A 66-residue minibinder against the DNA/RNA-binding protein Alba

The starting design is a helical minibinder that lays its first two helices against a largely helical face of Alba, a DNA/RNA-binding protein from a Thermoplasmata archaeon.

Target sequence: MTPRGGDDRPEIAYRETPTGHPIVFIGQKPTMTYVFQLVAQLHSGAGAVIVKARGNAIGKAVDVVEVVRRRLLQGQVTIGPISIDTERLTNRDGRDANVSSITISVARTASEPAPPAPPK

Starting design: DFEIYRELFIFFKEFGGSRKEFLKLMKEQVKKSGISKEEAKEIAKMLKEEDENFDLEEFFEIIFEQ

Folding the sequences together gives this model.
Amino acid sequence: MTPRGGDDRPEIAYRETPTGHPIVFIGQKPTMTYVFQLVAQLHSGAGAVIVKARGNAIGKAVDVVEVVRRRLLQGQVTIGPISIDTERLTNRDGRDANVSSITISVARTASEPAPPAPPK
Amino acid sequence: DFEIYRELFIFFKEFGGSRKEFLKLMKEQVKKSGISKEEAKEIAKMLKEEDENFDLEEFFEIIFEQ
Repeated sequence: MTPRGGDDRPEIAYRETPTGHPIVFIGQKPTMTYVFQLVAQLHSGAGAVIVKARGNAIGKAVDVVEVVRRRLLQGQVTIGPISIDTERLTNRDGRDANVSSITISVARTASEPAPPAPPK
Repeated sequence: DFEIYRELFIFFKEFGGSRKEFLKLMKEQVKKSGISKEEAKEIAKMLKEEDENFDLEEFFEIIFEQ
């Protein structure tokens, strides 16, 4: 069993949807990095993006989503389901710890979002 | 279409983000999304319109550096 190089999240079992949504894991990089990534994924045609964070990163995840929703993509995204959980993670010392987690689904607005007004 | 990159640029400047950080994110986005060289030129032109001090040479050097 390799110590993870950066993939210690449980395998997310999607419900057999043909399309998996991209996931943005909030980590130690600046908030702006994750804002950029979330916006870029939604703009590139992703119907939804899953934002995940654990422990001390949870507040940053909320900040990222709110900046995108309120500032950068006003009226173009909806916060979808939010779930919270406890994840058991193995520390660098080999000890287990229970860590709070959040999963925020951020979707393009389901009703035809107001794209630029139709041309005249 | 690429208007979102103008909005991201404004956000970065307003919140004190560094120009170098923004360009690194753009490089990653260009590679991941398959943005063509022509499309990157459109983005650069848009960013220059937003900020007269935007350095086009630096943008292209970073974006297309292997």

Alba's Phe36 lies at the centre of the site, surrounded by the binder's Tyr5, Leu8 and Phe12 from helix 1 and Phe22, Leu25, Met26 and Gln29 from helix 2. The binder's Phe11, Phe12 and Phe15 cover Alba's Met32. Around the edge, the backbone of the binder's Asp1 hydrogen-bonds to Alba's His43, and its Glu14 forms a salt bridge with Arg71. All structures and outcomes here come from computational prediction and assessment of the interface, not from measurement.

Round 1 makes the mutations D1M + I4L + L8M + F11A, and the modelled interface deteriorates sharply. No reliable bound arrangement emerges. In the starting design, Ile4 and Leu8 rest on Alba's Val39, while Phe11 spans Met32, Val35, Val67, Arg71 and Leu72. Alanine could fill little of that space, but the loss cannot be assigned to any one mutation.

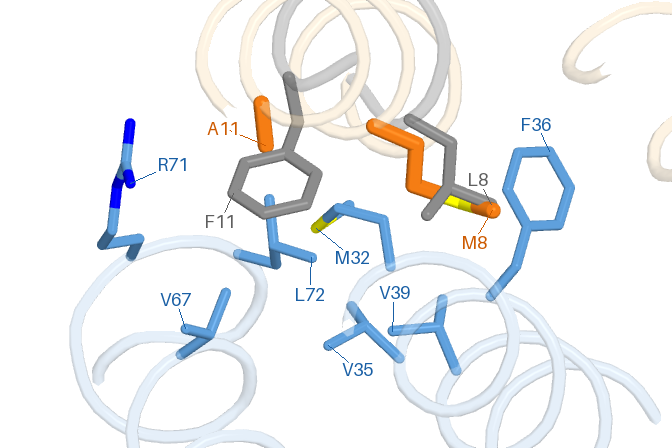
F11A and L8M near Alba's Met32, Phe36, Val39 and Leu72, with old side chains in gray, new ones in orange and target residues in blue. Throughout, dashed lines are the polar contacts of just the one model drawn; the text counts only contacts that most of the models share.

In round 2, F15P is predicted to be severely damaging, leaving the binder's placement uncertain. Phe15 lies against Alba's Met32. Proline removes that ring and lacks the backbone amide hydrogen used in helical bonding, so it probably distorts the end of helix 1.

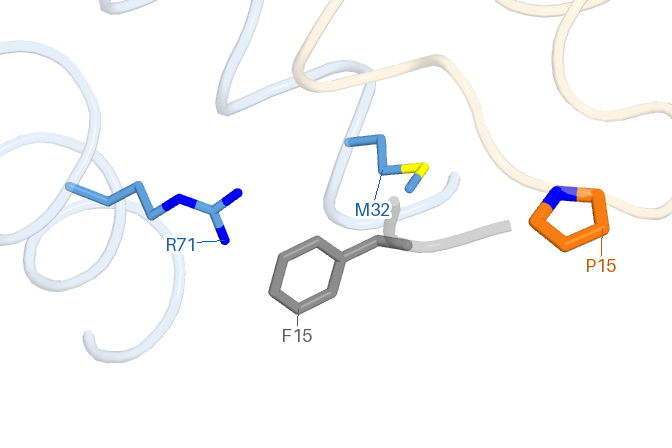
F15P laid onto the earlier design's pose, beside Alba's Met32 and Arg71.

Round 3 tests F11L, which is predicted to improve binding and gives a new best design so far. Leucine keeps the contacts with Alba's Met32, Arg71 and Leu72 but no longer reaches Val35 or Val67. The lost contacts do not explain the gain, although a smaller hydrophobic side chain may let the helix settle more comfortably.

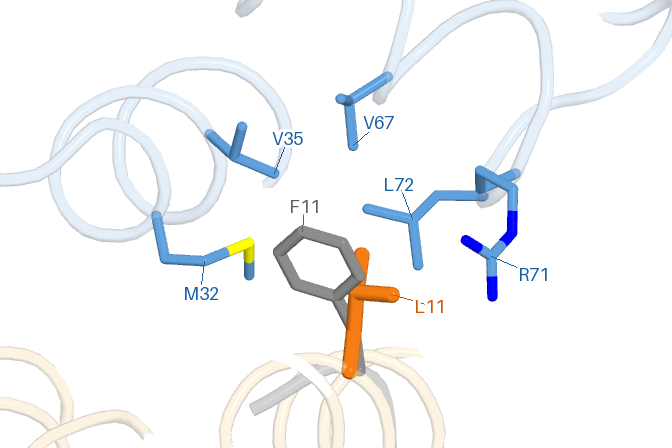
F11L among Alba's Met32, Val35, Val67, Arg71 and Leu72.

With L25Y in round 4, the design is predicted to bind far more weakly. Leu25 fits against Alba's Thr33 and Phe36, whereas the variant finds no dependable position on the target. A long, rigid ring with a polar tip is probably hard to accommodate there.

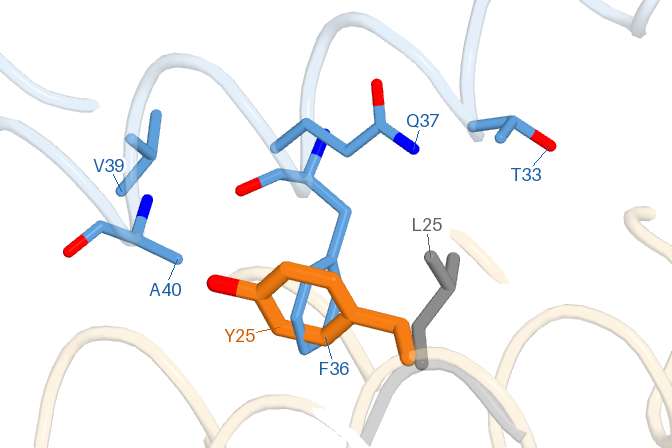
L25Y laid onto the earlier design's pose, near Alba's Thr33, Phe36 and Gln37.

D1S, in round 5, is expected to help and is carried forward. The hydrogen bond to Alba's His43 comes from the backbone and survives the exchange, so the contacts offer no explanation. The benefit may lie in shedding a negative charge or shortening the side chain.

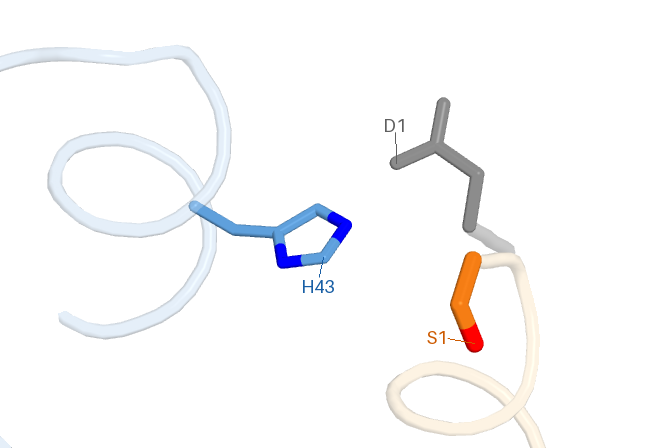
D1S beside Alba's His43.

Round 6 introduces L8W, and predicted binding is greatly impaired. Leu8 sits in the middle of the interface, against Alba's Phe36 and Val39, and with tryptophan the complex cannot be modelled with confidence. The large indole ring likely crowds this spot and holds helix 1 away from the target.

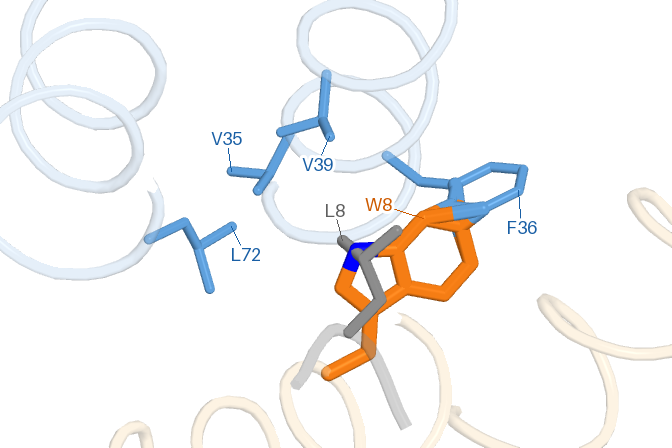
L8W near Alba's Val35, Phe36, Val39 and Leu72.

The combination L8I + E14H + F22M in round 7 is expected to hurt badly, and it yields no trustworthy complex. It alters the binder's Leu8 and Phe22, both of which touch Alba's Phe36, and removes the negative charge that pairs with Arg71. Any of these changes could be responsible.

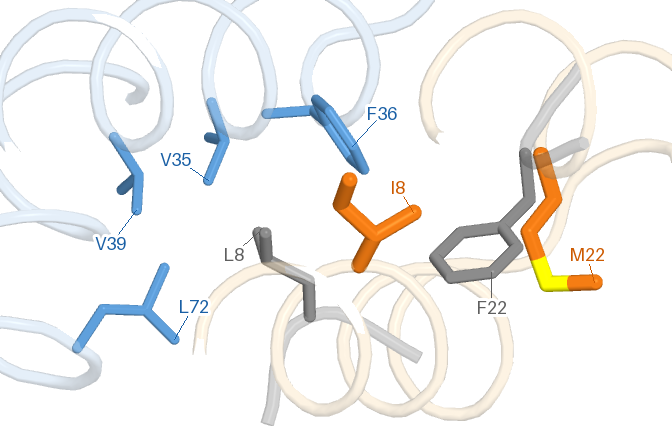
L8I and F22M laid onto the earlier design's pose, near Alba's Phe36, Val39 and Leu72.

Round 8 brings G17M + Q29E + K32R, and the modelled interface improves, so all three are kept. Met17 reaches from a loop onto Alba's Pro30 and Met32, where glycine had no lasting contact. Glu29 lies against Phe36 and Ala40, without the hydrogen bond that glutamine made to Ser44. Where the binder's Lys32 only grazed Alba's Gln41, Arg32 rests on it and hydrogen-bonds to Gln41, Ser44 and the backbone of Ala40. The binder's Glu21 and Ser33 lose their hydrogen bonds to Alba's Thr33 and Ser44, respectively. The added hydrophobic cover and arginine's broad hydrogen-bonding group plausibly outweigh these losses, though neither is tested alone.

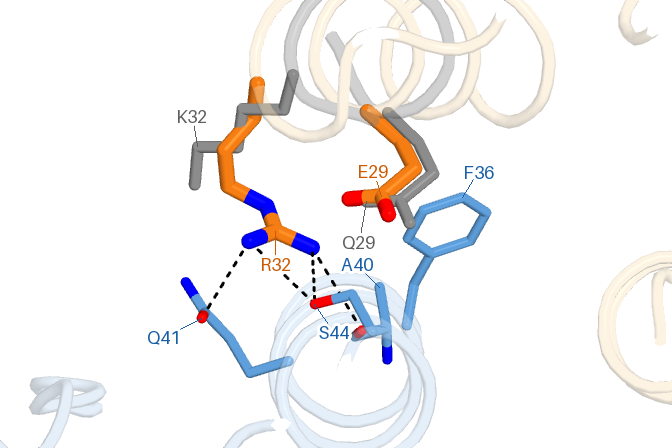
Q29E and K32R beside Alba's Phe36, Ala40, Gln41 and Ser44.

In round 9, F60S leaves predicted binding essentially unchanged and is not kept. Position 60 is in the binder's helix 4, where neither side chain consistently touches Alba.

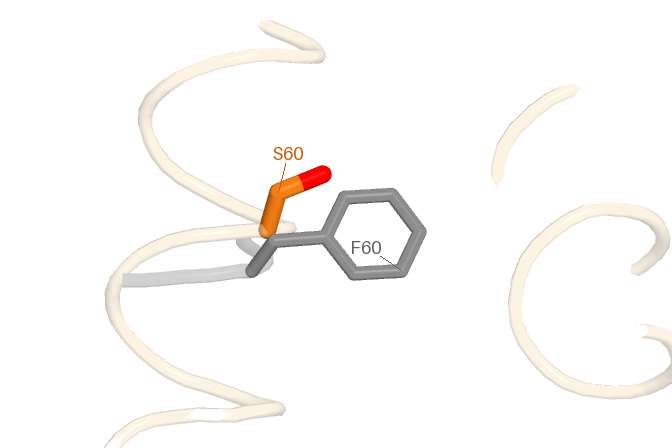
F60S, with no target residue close enough to be drawn.

Round 10 combines F15N + E21D + M26L + E28K, a set that is predicted to be advantageous and becomes the best design so far. Asn15 stays against Alba's Met32 and Leu26 against Phe36, while Asp21, like the glutamate it replaces, has no stable target contact. Lys28 brings a positive charge near Alba's Lys29, which would normally be unfavorable. The binder's Leu11 also loses touch with Arg71, and its Arg32 gives up the bond to the Ala40 backbone. These contacts do not account for the gain, and no single mutation can be credited.

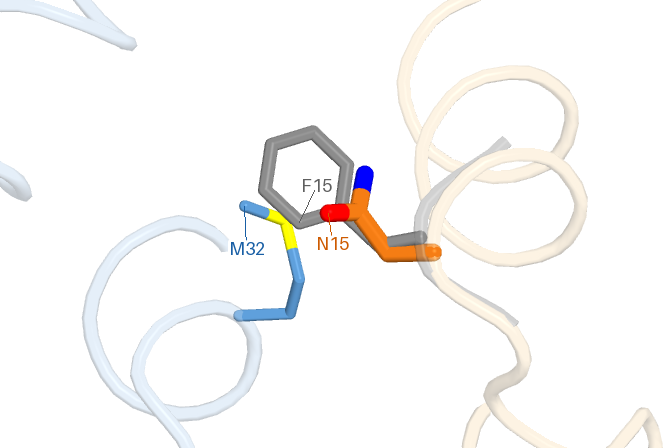
F15N beside Alba's Met32.

L8Q, in round 11, is predicted to be highly damaging. Glutamine still touches Alba's Phe36, Val39 and Leu72, as leucine does in the best design so far, but the binder's Ser1 loses its bond to His43. Burying a polar amide among hydrophobic groups probably costs hydration without supplying replacement hydrogen bonds. Together with L8W, this suggests that position 8 needs both moderate size and nonpolar character.

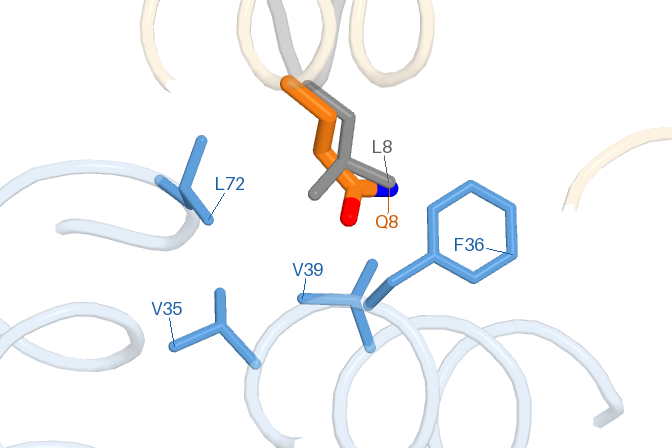
L8Q among Alba's Val35, Phe36, Val39 and Leu72.

Round 12 tries F2L, which is predicted to be tolerated but brings no gain and is set aside. The binder's Phe2 only brushes Alba's His43, so little is lost when leucine fails to maintain that contact.

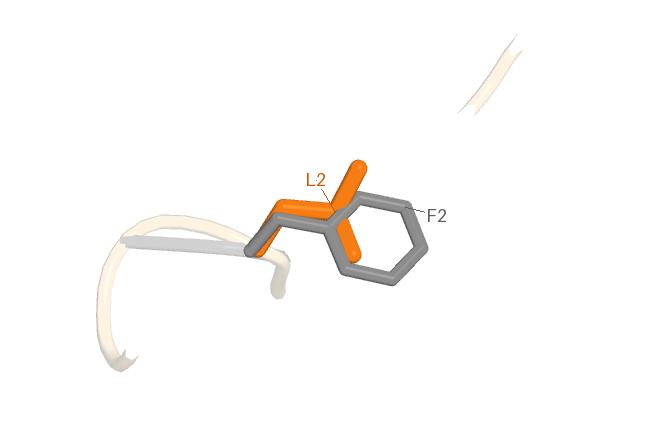
F2L with the old binder laid onto the new pose, and no target residue close enough to be drawn.

With N15I in round 13, the modelled interface deteriorates markedly. Isoleucine still meets Alba's Met32, but the binder's Met17 loses contact with Pro30. Isoleucine branches next to the backbone and may disturb the turn out of helix 1 that positions Met17. A need for backbone freedom would also fit the result with proline, since phenylalanine and asparagine are both accommodated here.

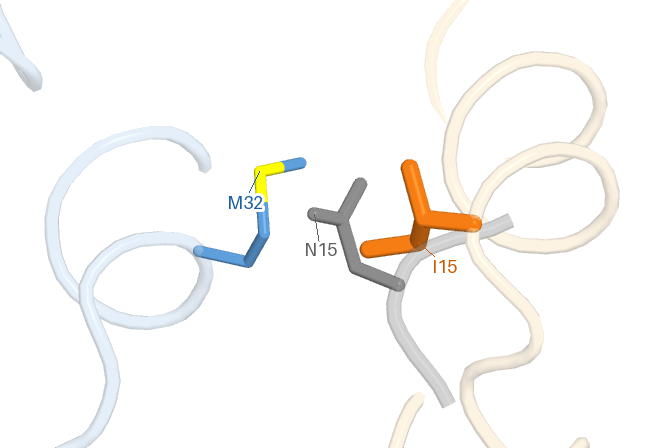
N15I beside Alba's Met32.

Round 14 applies L8Y + L11V + F12S + E29L, which is predicted to impair binding severely. The variant has no convincing docked arrangement. Tyrosine adds bulk at position 8, valine and serine shrink the side chains covering Alba's Met32, and leucine replaces the glutamate beside Phe36 and Ala40. Crowding and lost packing are both plausible causes, but their shares cannot be separated.

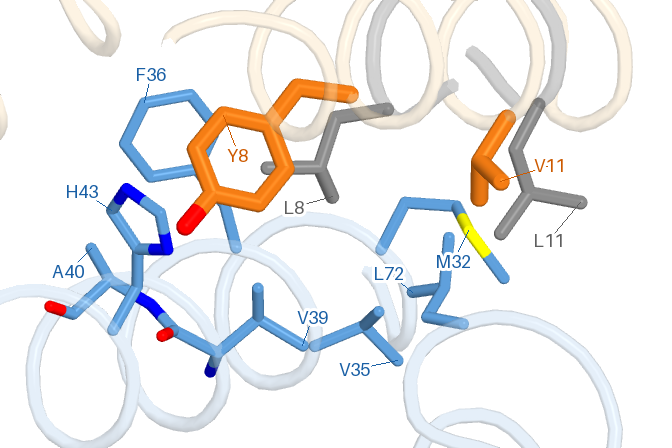
L8Y and L11V laid onto the earlier design's pose, near Alba's Met32, Phe36, Val39 and Leu72.

In round 15, L25M is predicted to bind about as tightly as the best design so far and is not adopted. Methionine retains the contacts with Alba's Thr33 and Phe36 and extends to Gln37, while the binder's Leu8 loses contact with Val39. A flexible chain apparently adapts to this space in a way that tyrosine does not.

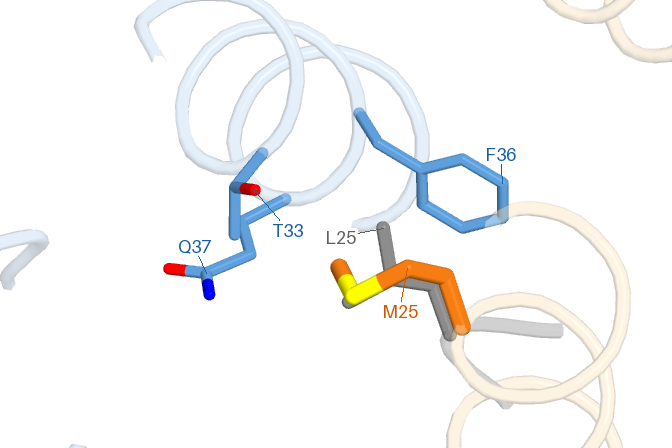
L25M beside Alba's Thr33, Phe36 and Gln37.

The mutations E3Q + K31R + E61D in round 16 make no appreciable difference to the modelled interface and are dropped. None of these binder positions engages Alba consistently, before or after.

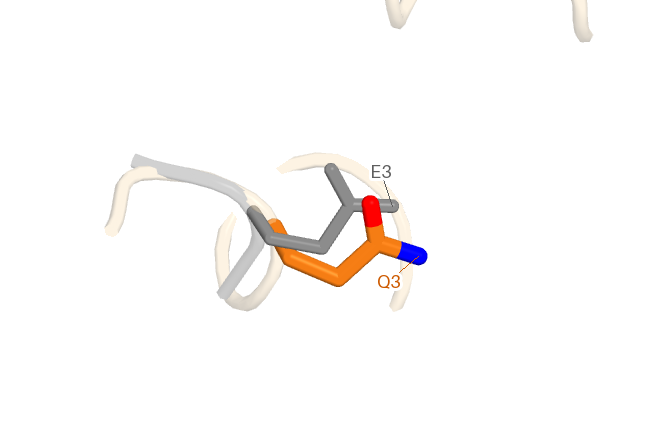
E3Q, with no target residue close enough to be drawn.

K20R, in round 17, is expected neither to help nor to hurt, and lysine stays. The exchange preserves the positive charge at a helix 2 position with no persistent target contact.

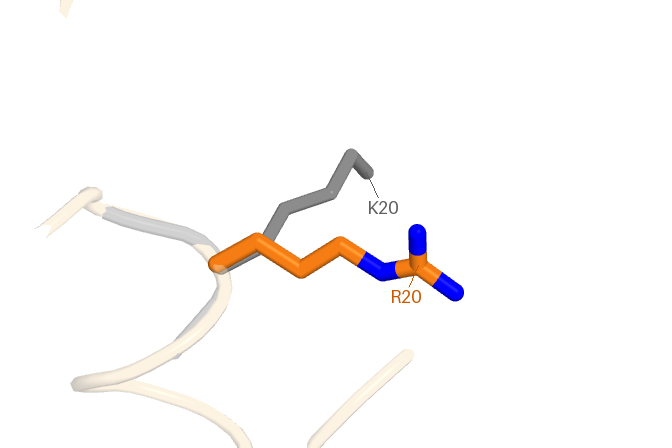
K20R, with no target residue close enough to be drawn.

Round 18 applies F60S to the current best design, and it is again predicted to be neutral and is not kept. The position remains out of regular contact with Alba. The result says little about whether losing a large hydrophobic residue would destabilize the binder's own fold.

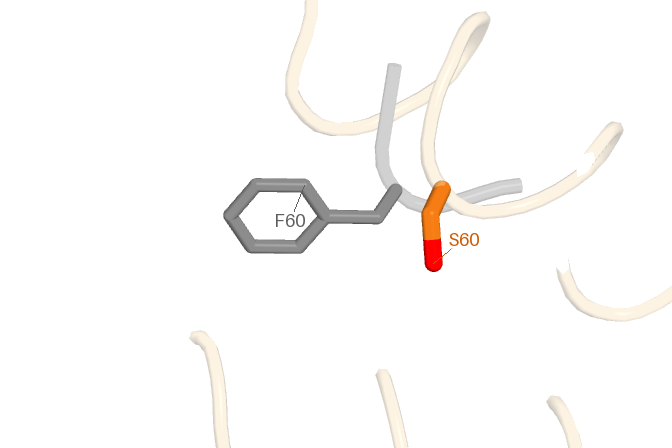
The repeated F60S mutation, with no target residue close enough to be drawn.

The best design overall is the one from round 10, carrying D1S + F11L + F15N + G17M + E21D + M26L + E28K + Q29E + K32R. Its interface is modelled with confidence, and it is predicted to bind far more tightly than the starting design.

Final design: SFEIYRELFILFKENGMSRKDFLKLLKKEVKRSGISKEEAKEIAKMLKEEDENFDLEEFFEIIFEQ

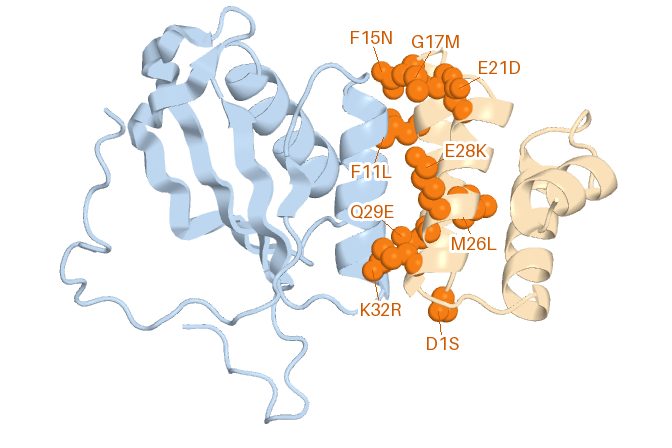
The whole final complex, with Alba in pale blue, the binder in pale orange and side chains that differ from the start as orange spheres.

For this face of Alba, the predictions favor a closely fitted hydrophobic centre. The binder's Tyr5, Leu8, Phe12, Phe22, Leu25 and Leu26 enclose Alba's Phe36, while Ile4 and Leu8 cover Val39 and Leu72. Leucine is the preferred residue among those tried at position 8, it outperforms phenylalanine at 11, and either leucine or methionine suits 25. Near Alba's Met32 and Pro30, the favored design pairs Asn15 with Met17, although both arrive alongside other mutations. At the polar rim it has a serine at position 1 whose backbone bonds to His43, a glutamate at 14 opposite Arg71, and an arginine at 32 that bonds to Ser44. The changes tried at binder positions 2, 3, 20, 31, 60 and 61 offer no predicted gain. The predictions argue against bulky aromatic rings at 8 or 25, a polar side chain at 8, and proline or isoleucine at 15.